# Mutating a nanobody against a ribonuclease P protein

The starting design was a 126-residue nanobody (VHH) set against the ribonuclease P protein component of an Oscillospiraceae bacterium. Every structure and binding outcome described here was computed, and none came from an assay.

Target sequence: MKRYISIKENKDFKRLYFRGKSFVDPCFVMYVAKGKKGKTRIGITAGKKIGCAVCRNRAKRLIRAAFSSLANRITPGYDFIFVARIRMLEKKSYTIAEGMEKHLRAAGVWCEIPSD

Starting nanobody: EVQLVESGGGVVQPGGSLRLSCAASGFTSSDLIMHWVRQAPGKGPEWVSSIDIIVGMTLYADSVKGRFTISRDNSKNTLYLQMNSLRPEDTALYYCARTAGMLDTEAELRAVLAYSSQGTLVTVSS

Here is the predicted structure of the unmutated complex.
């Protein structure tokens, strides 16, 4: 069972961009804000500067893989948007995950004891 | 440290157009939103428009929707406000700002004015 739900609606992206806290990584930008109680939701964008559709899809897959590897450590009740940056295409998902953990800790949404 | 310098103001007739510029230097990693704020003579500060510099998503005050366009030139680190169909009530000092979040309170808006150099004056008169 997935530990998270995809964000689809433009109003949620707009809310995160303007009302969320932002964390800049060399490979992505993470926006975070409180969401629905007990839920974890994630949106991923990869703009034209990433490259072609294949490159944008690969960037999204790298972010999903990294987030999924950390999902049992994430405090429920938060929404996230990840914006891919071109530099991530040079990296493996475990490297993306290391940077992601650093920012999740900085955002105060990291659980030191994994959830079941 | 962020430094912001506004320019492009002037005197125009109602219905006219102006483009304001804001040259930005200095940057913190968490300051991803740029804004235009204005203050008309004898009135409190008013939020006009915002843009997220990563994705380029924009917001506008209802009073300027459809007439003003906020934009940014990443190569020159410059924020713009294209003002069309100008009205006398648009007369104000215009200031730009760069922050981590939206400007929701009068105190936040006044802080923008306090840290700006001088703004740029737009006068719309017949």
């Amino acid at each position: 069972m997935k530990r998270y739900i995809s964000i689809k609606e433009n109003k949620d992206f707009k809310r995160l961009y303007f009302r969320g806290k932002s964390f800049v990584d060399p490979c992505f930008v993470m926006y975070v804000a409180k969401g629905k109680k007990g839920k974890t939701r994630i949106g991923i964008t990869a703009g034209k500067k990433i490259g072609c559709a294949v490159c944008r899809n690969r960037a999204k897959r790298l972010i999903r893989a990294a987030f999924s590897s950390l999902a049992n450590r994430i405090t429920p009740g938060y929404d996230f948007i990840f914006v891919a940056r071109i530099r991530m295409l040079e990296k493996k998902s475990y490297t993306i995950a290391e940077g992601m953990e650093k920012h999740l800790r900085a955002a105060g949404v990291w659980c030191e004891i994994p959830s079941d | 440290e962020v430094q912001l310098v506004e320019s492009g103001g002037g005197v125009v007739q109602p219905g006219g157009s102006l483009r304001l510029s804001c040259a930005a230097s200095g940057f913190t990693s968490s300051d991803l939103i740029m804004h235009w704020v204005r203050q008309a003579p004898g009135k409190g500060p008013e939020w006009v428009s915002s843009i997220d510099i990563i994705v380029g998503m924009t917001l506008y005050a209802d009073s300027v929707k459809g007439r003003f366009t906020i934009s940014r030139d990443n190569s020159k680190n410059t924020l713009y406000l294209q003002m069309n169909s100008l009205r006398p009530e648009d007369t104000a000092l215009y200031y730009c700002a760069r922050t981590a979040g939206m400007l929701d309170t009068e105190a936040e808006l006044r802080a923008v004015l306090a840290y700006s150099s001088q703004g740029t004056l737009v006068t719309v008169s017949s």

Residues are numbered sequentially along each chain, not by an antibody scheme. In the starting model, binder Ile33, Asp52, Met57, Leu59 and Met102 gathered around Phe18 on a target helix, and binder Asp104 paired with the neighbouring target Arg19. Binder Leu32, Ile54 and Val55 reached the target's strands. Each trial mutated the best design so far, called the incumbent, and was compared with it.

1. I33D and D104S replaced an isoleucine resting on target Phe18 and the aspartate paired with target Arg19. Modelled in complex with the target, the variant was seemingly a far weaker binder. It had no reliable pose. A charge against an aromatic ring and the removal of a salt bridge could each have been costly.

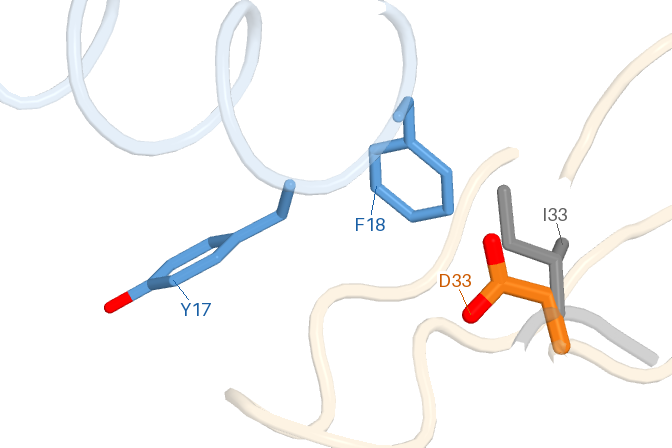
I33D overlaid on the incumbent's pose near target Tyr17 and Phe18, with the old side chain gray, the new one orange and target residues blue. Dashes in these pictures mark polar contacts in a single prediction; some don't hold up in repeat predictions, and the text doesn't count them.

2. L32W and D52F altered a leucine lying against target Ser22, Val24 and Tyr31, and an aspartate that touched target Phe18 and hydrogen-bonded to Tyr31. The pair was predicted to leave the nanobody much less able to bind. Its placement became uncertain, perhaps because two large rings crowded the site.

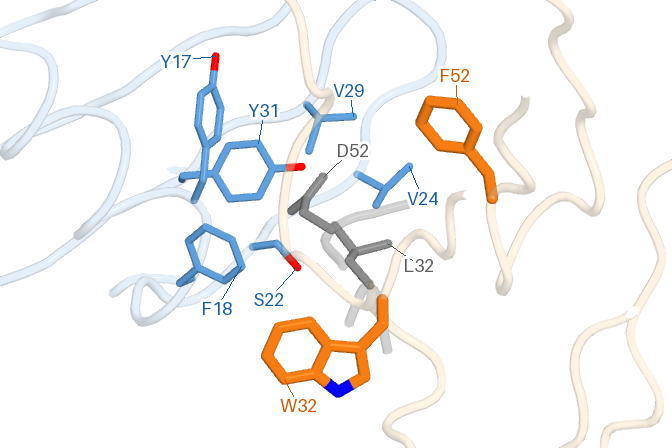
L32W and D52F with target Tyr17, Phe18, Ser22, Val24, Val29 and Tyr31.

3. T58R and L59W changed a threonine that grazed target Phe18 and a leucine packed against it. Together they amounted to a large downgrade in predicted binding. No dependable complex emerged. Tryptophan may have been too bulky, although the arginine could also have been responsible.

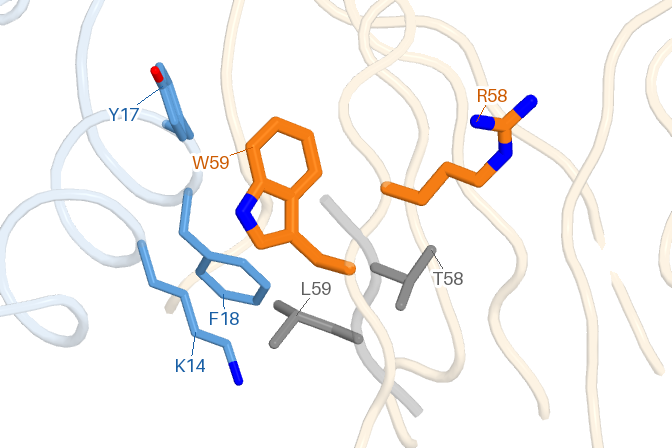
T58R and L59W with target Lys14, Tyr17 and Phe18.

4. I54E put a carboxylate where isoleucine had contacted Val29 and Val83 on the target's strands. The prediction flagged a possible large loss of affinity. The variant could not be placed with confidence. In this background, the new charge may have been poorly tolerated so close to binder Asp52.

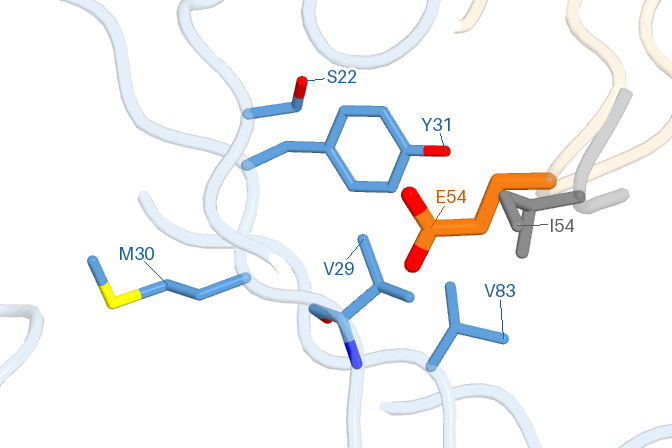
I54E overlaid on the incumbent's pose near target Val29, Tyr31 and Val83.

5. D104E lengthened the side chain that formed a salt bridge with target Arg19. The modelled variant appeared to be a weaker binder. Glu104 kept the bridge, but binder Met102 lost its packing against Arg19, suggesting that the extra methylene disturbed the arrangement around the arginine.

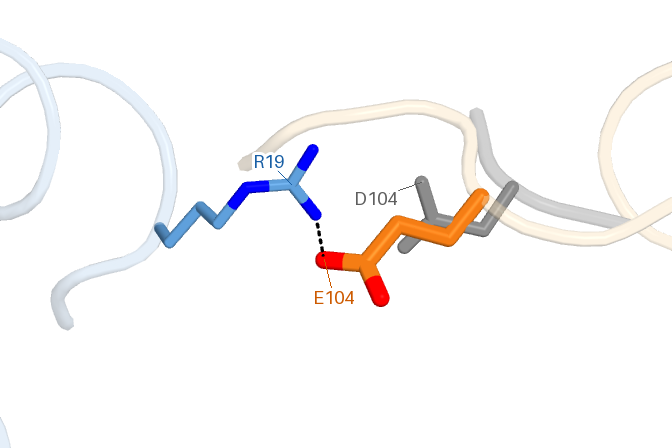
D104E with target Arg19.

6. V55W and L59V enlarged a residue touching target Tyr17 and Val83 and shortened one touching target Phe18. The nanobody was expected to be far less able to bind, so the starting design remained the incumbent. With no trustworthy pose, crowding at position 55 and lost packing at 59 were both plausible explanations.

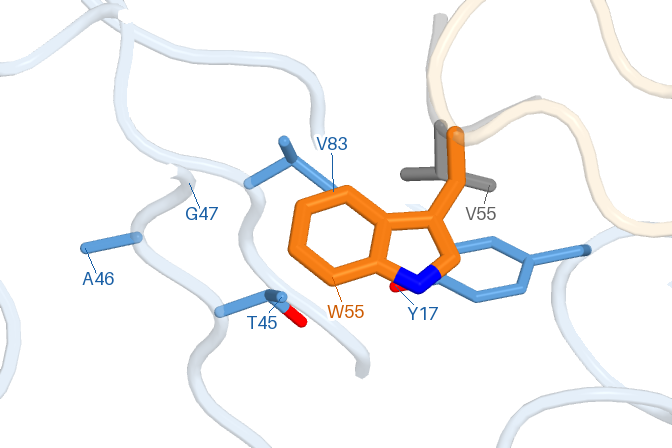
V55W with target Tyr17, Thr45, Ala46, Gly47 and Val83.

7. D52S replaced the aspartate that met target Phe18 and hydrogen-bonded to target Tyr31. It counted as an upgrade to predicted binding, and the variant became the incumbent. Ser52 still packed against Phe18, but the hydrogen bond disappeared and binder Leu32 loosened from target Ser22 and Tyr31. The contacts alone did not explain the gain. Stripping water from a carboxylate is costly, so removing the charge may have outweighed these losses.

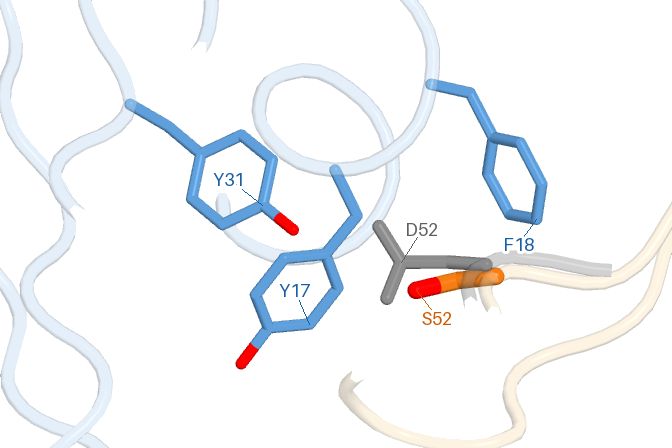
D52S with target Tyr17, Phe18 and Tyr31.

8. L32H changed a leucine that now only brushed target Ser22, Val24, Val29 and Tyr31. The calculation signalled a possible steep fall in affinity. No convincing pose was found. Even in loose contact, this largely nonpolar patch may have suited leucine better than a polar ring.

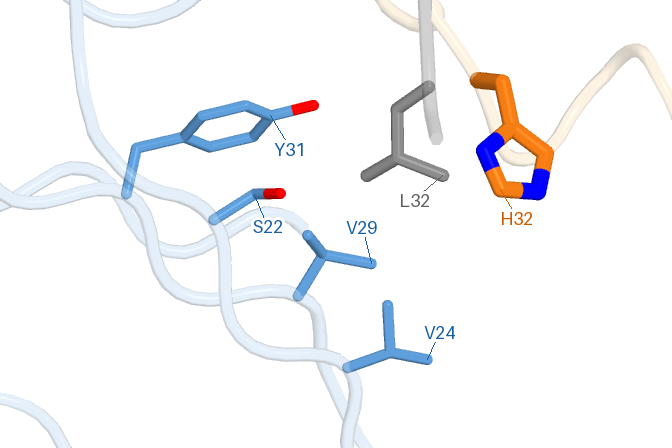
L32H overlaid on the incumbent's pose near target Ser22, Val24, Val29 and Tyr31.

9. L59F replaced the leucine now packed against target Lys14 and Phe18. In the model, this variant seemed a much weaker binder. Its position on the target was unresolved. Together with the earlier paired mutations to tryptophan and valine, this suggested that leucine's shape mattered beyond its hydrophobicity.

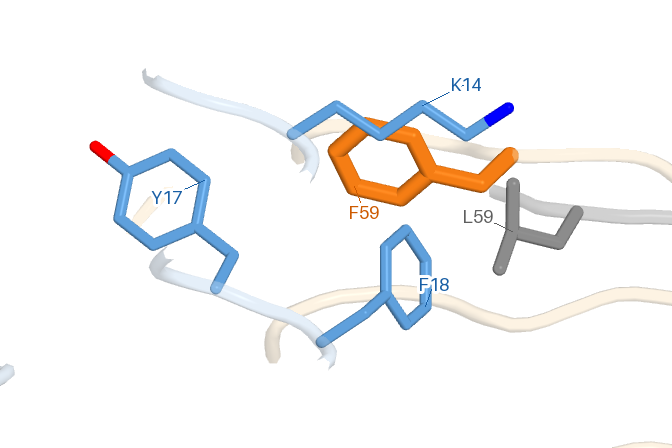
L59F with target Lys14, Tyr17 and Phe18.

10. S29G and G101S altered residues in slight contact with target Val24 and Phe18, respectively. The nanobody was predicted to be about as able to bind as before, and neither mutation was kept. Both contacts stayed slight. Binder Met102 gained a backbone-to-backbone hydrogen bond with target Phe18, without evident net benefit.

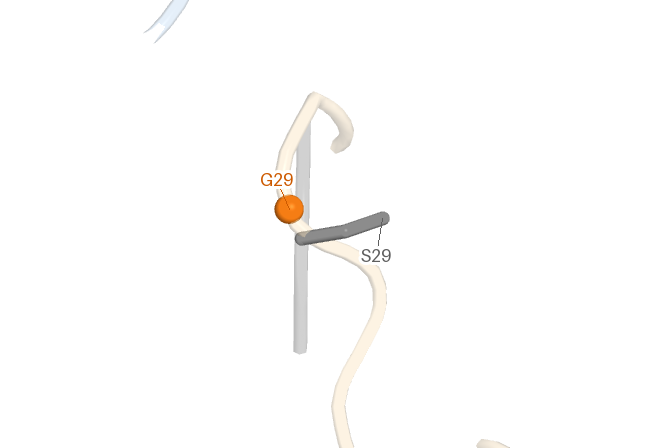
S29G, with no target residue close enough to be drawn.

11. M57Q and L59F changed a methionine spanning target Lys14, Tyr17 and Phe18, and the leucine against Lys14 and Phe18. The combination was a severe downgrade to computed binding. It gave no reliable complex. Since L59F alone had done likewise, the effect of glutamine remained unknown.

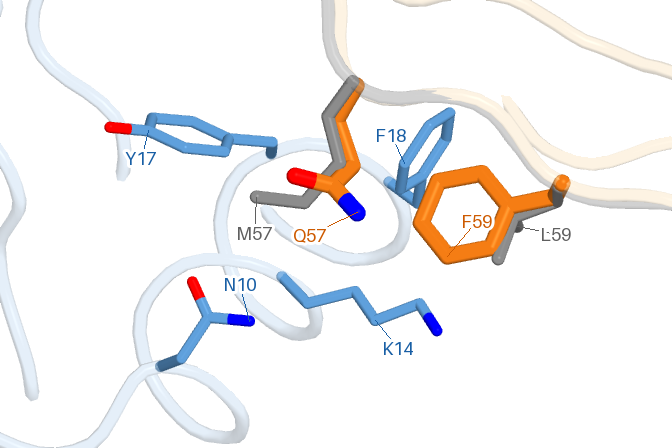
M57Q and L59F overlaid on the incumbent's pose near target Asn10, Lys14, Tyr17 and Phe18.

12. I33F and T58V replaced the isoleucine on target Phe18 and a threonine skimming target Lys14 and Phe18. A possible large affinity loss was flagged in the prediction. The pose was uncertain. Phenylalanine may not have fitted, or the threonine hydroxyl may have supported the binder's own structure.

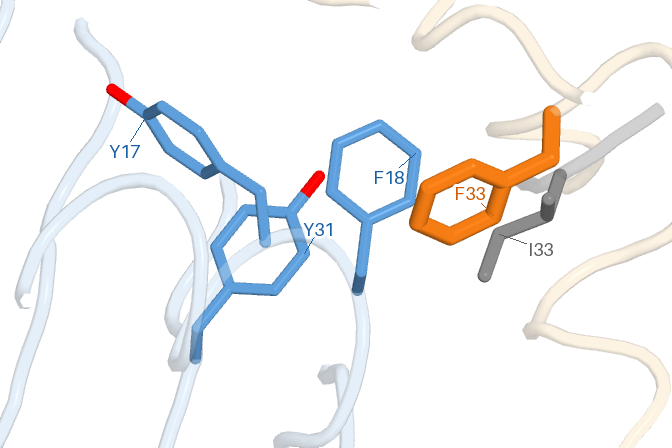
I33F with target Tyr17, Phe18 and Tyr31.

13. S29N and S30D changed two serines that scarcely reached target Val24 and Ser22, respectively. Modelled with the target, the variant was seemingly little different as a binder, and the incumbent stood. The new residues stayed just as peripheral, which probably explained the tolerance.

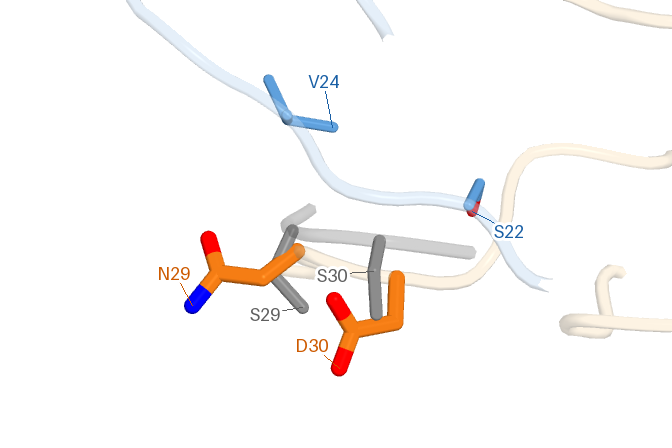
S29N and S30D with target Ser22 and Val24.

14. T58Y placed an aromatic ring where threonine had lightly touched target Lys14 and Phe18. It was expected to leave the nanobody far less able to bind. No secure pose resulted. Threonine's sparse contacts did not explain this sensitivity, which may have reflected a structural role within the binder.

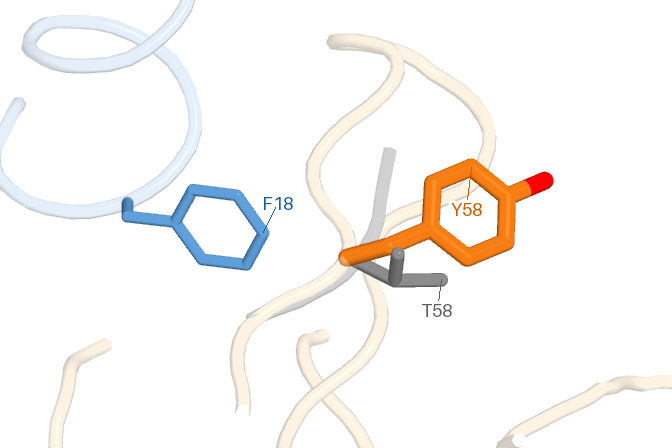
T58Y overlaid on the incumbent's pose near target Phe18.

15. S30G and I54E replaced a serine grazing target Ser22 and the isoleucine against target Val29 and Val83. The pair represented an upgrade to modelled binding, and both joined D52S in the incumbent. Gly30 remained marginal, while Glu54 kept both valine contacts and formed a salt bridge with Arg85 in a target loop. Binder Ser29 also settled against target Val24. The bridge plausibly helped, yet I54E had fared badly in trial 4. Removing Asp52 may have relieved repulsion between the two acids, or Gly30 may have let the binder adjust; the trials did not separate these possibilities.

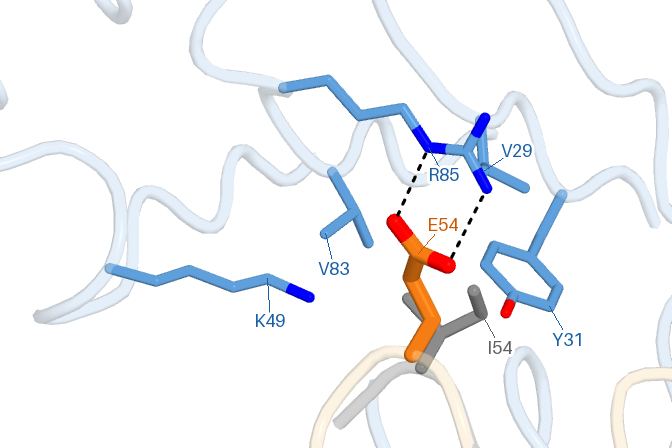
I54E with target Val29, Tyr31, Lys49, Val83 and Arg85.

16. S52N and E108Q changed the serine against target Phe18 and a glutamate with no persistent target contact. The prediction flagged a possible affinity gain, and both mutations were kept. Asn52 packed against Phe18 and hydrogen-bonded to target Tyr31 and the backbone of target Tyr17. Its amide, able to donate as well as accept hydrogen bonds, probably offered aspartate's reach without the charge. Gln108 made no lasting contact, but a contribution from it could not be excluded.

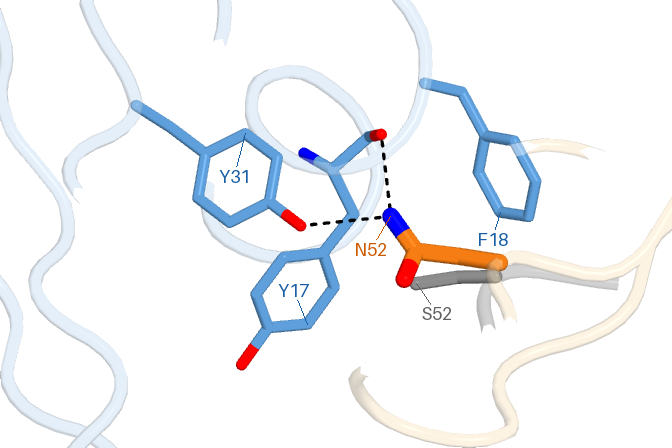
S52N with target Tyr17, Phe18 and Tyr31.

The best design overall carried S30G, D52N, I54E and E108Q relative to the start. It was predicted to bind far better than the starting nanobody, and its interface was modelled with confidence.

Final nanobody: EVQLVESGGGVVQPGGSLRLSCAASGFTSGDLIMHWVRQAPGKGPEWVSSINIEVGMTLYADSVKGRFTISRDNSKNTLYLQMNSLRPEDTALYYCARTAGMLDTEAQLRAVLAYSSQGTLVTVSS

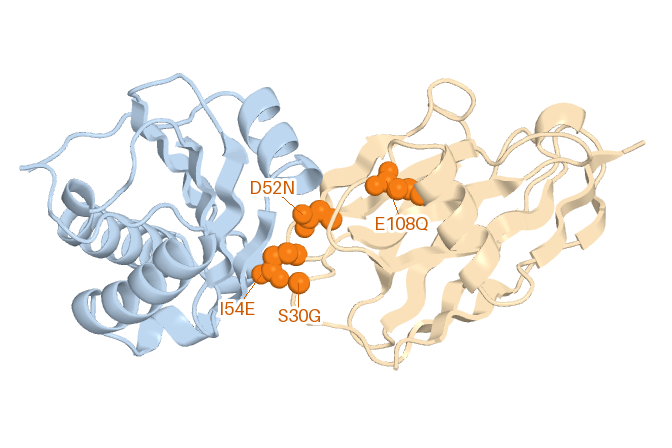
The whole final complex, with the target pale blue, the binder pale orange and the side chains that differ from the start as orange spheres.

Against this target, the predictions favored a hydrophobic collar around target Phe18, formed by binder Ile33, Met57, Leu59 and Met102. Beside it, aliphatic binder residues covered further surface: Leu32 on target Val29, and Val55 on target Tyr17 and Val83. Binder position 52 did best with a compact, neutral polar side chain, asparagine in the best design. Acidic residues were favored where they could meet target arginines: Asp104, in preference to glutamate, with Arg19, and Glu54 with Arg85, in a background with Gly30 and a neutral residue 52.

The predictions argued against new rings at binder positions 32, 58 and 59, and against acids at both 52 and 54. On the less certain evidence of paired mutations, they also disfavored aromatic bulk at 33, 52 and 55 and a charge at 33. Peripheral binder positions 29, 30 and 101 tolerated the small or polar replacements tried.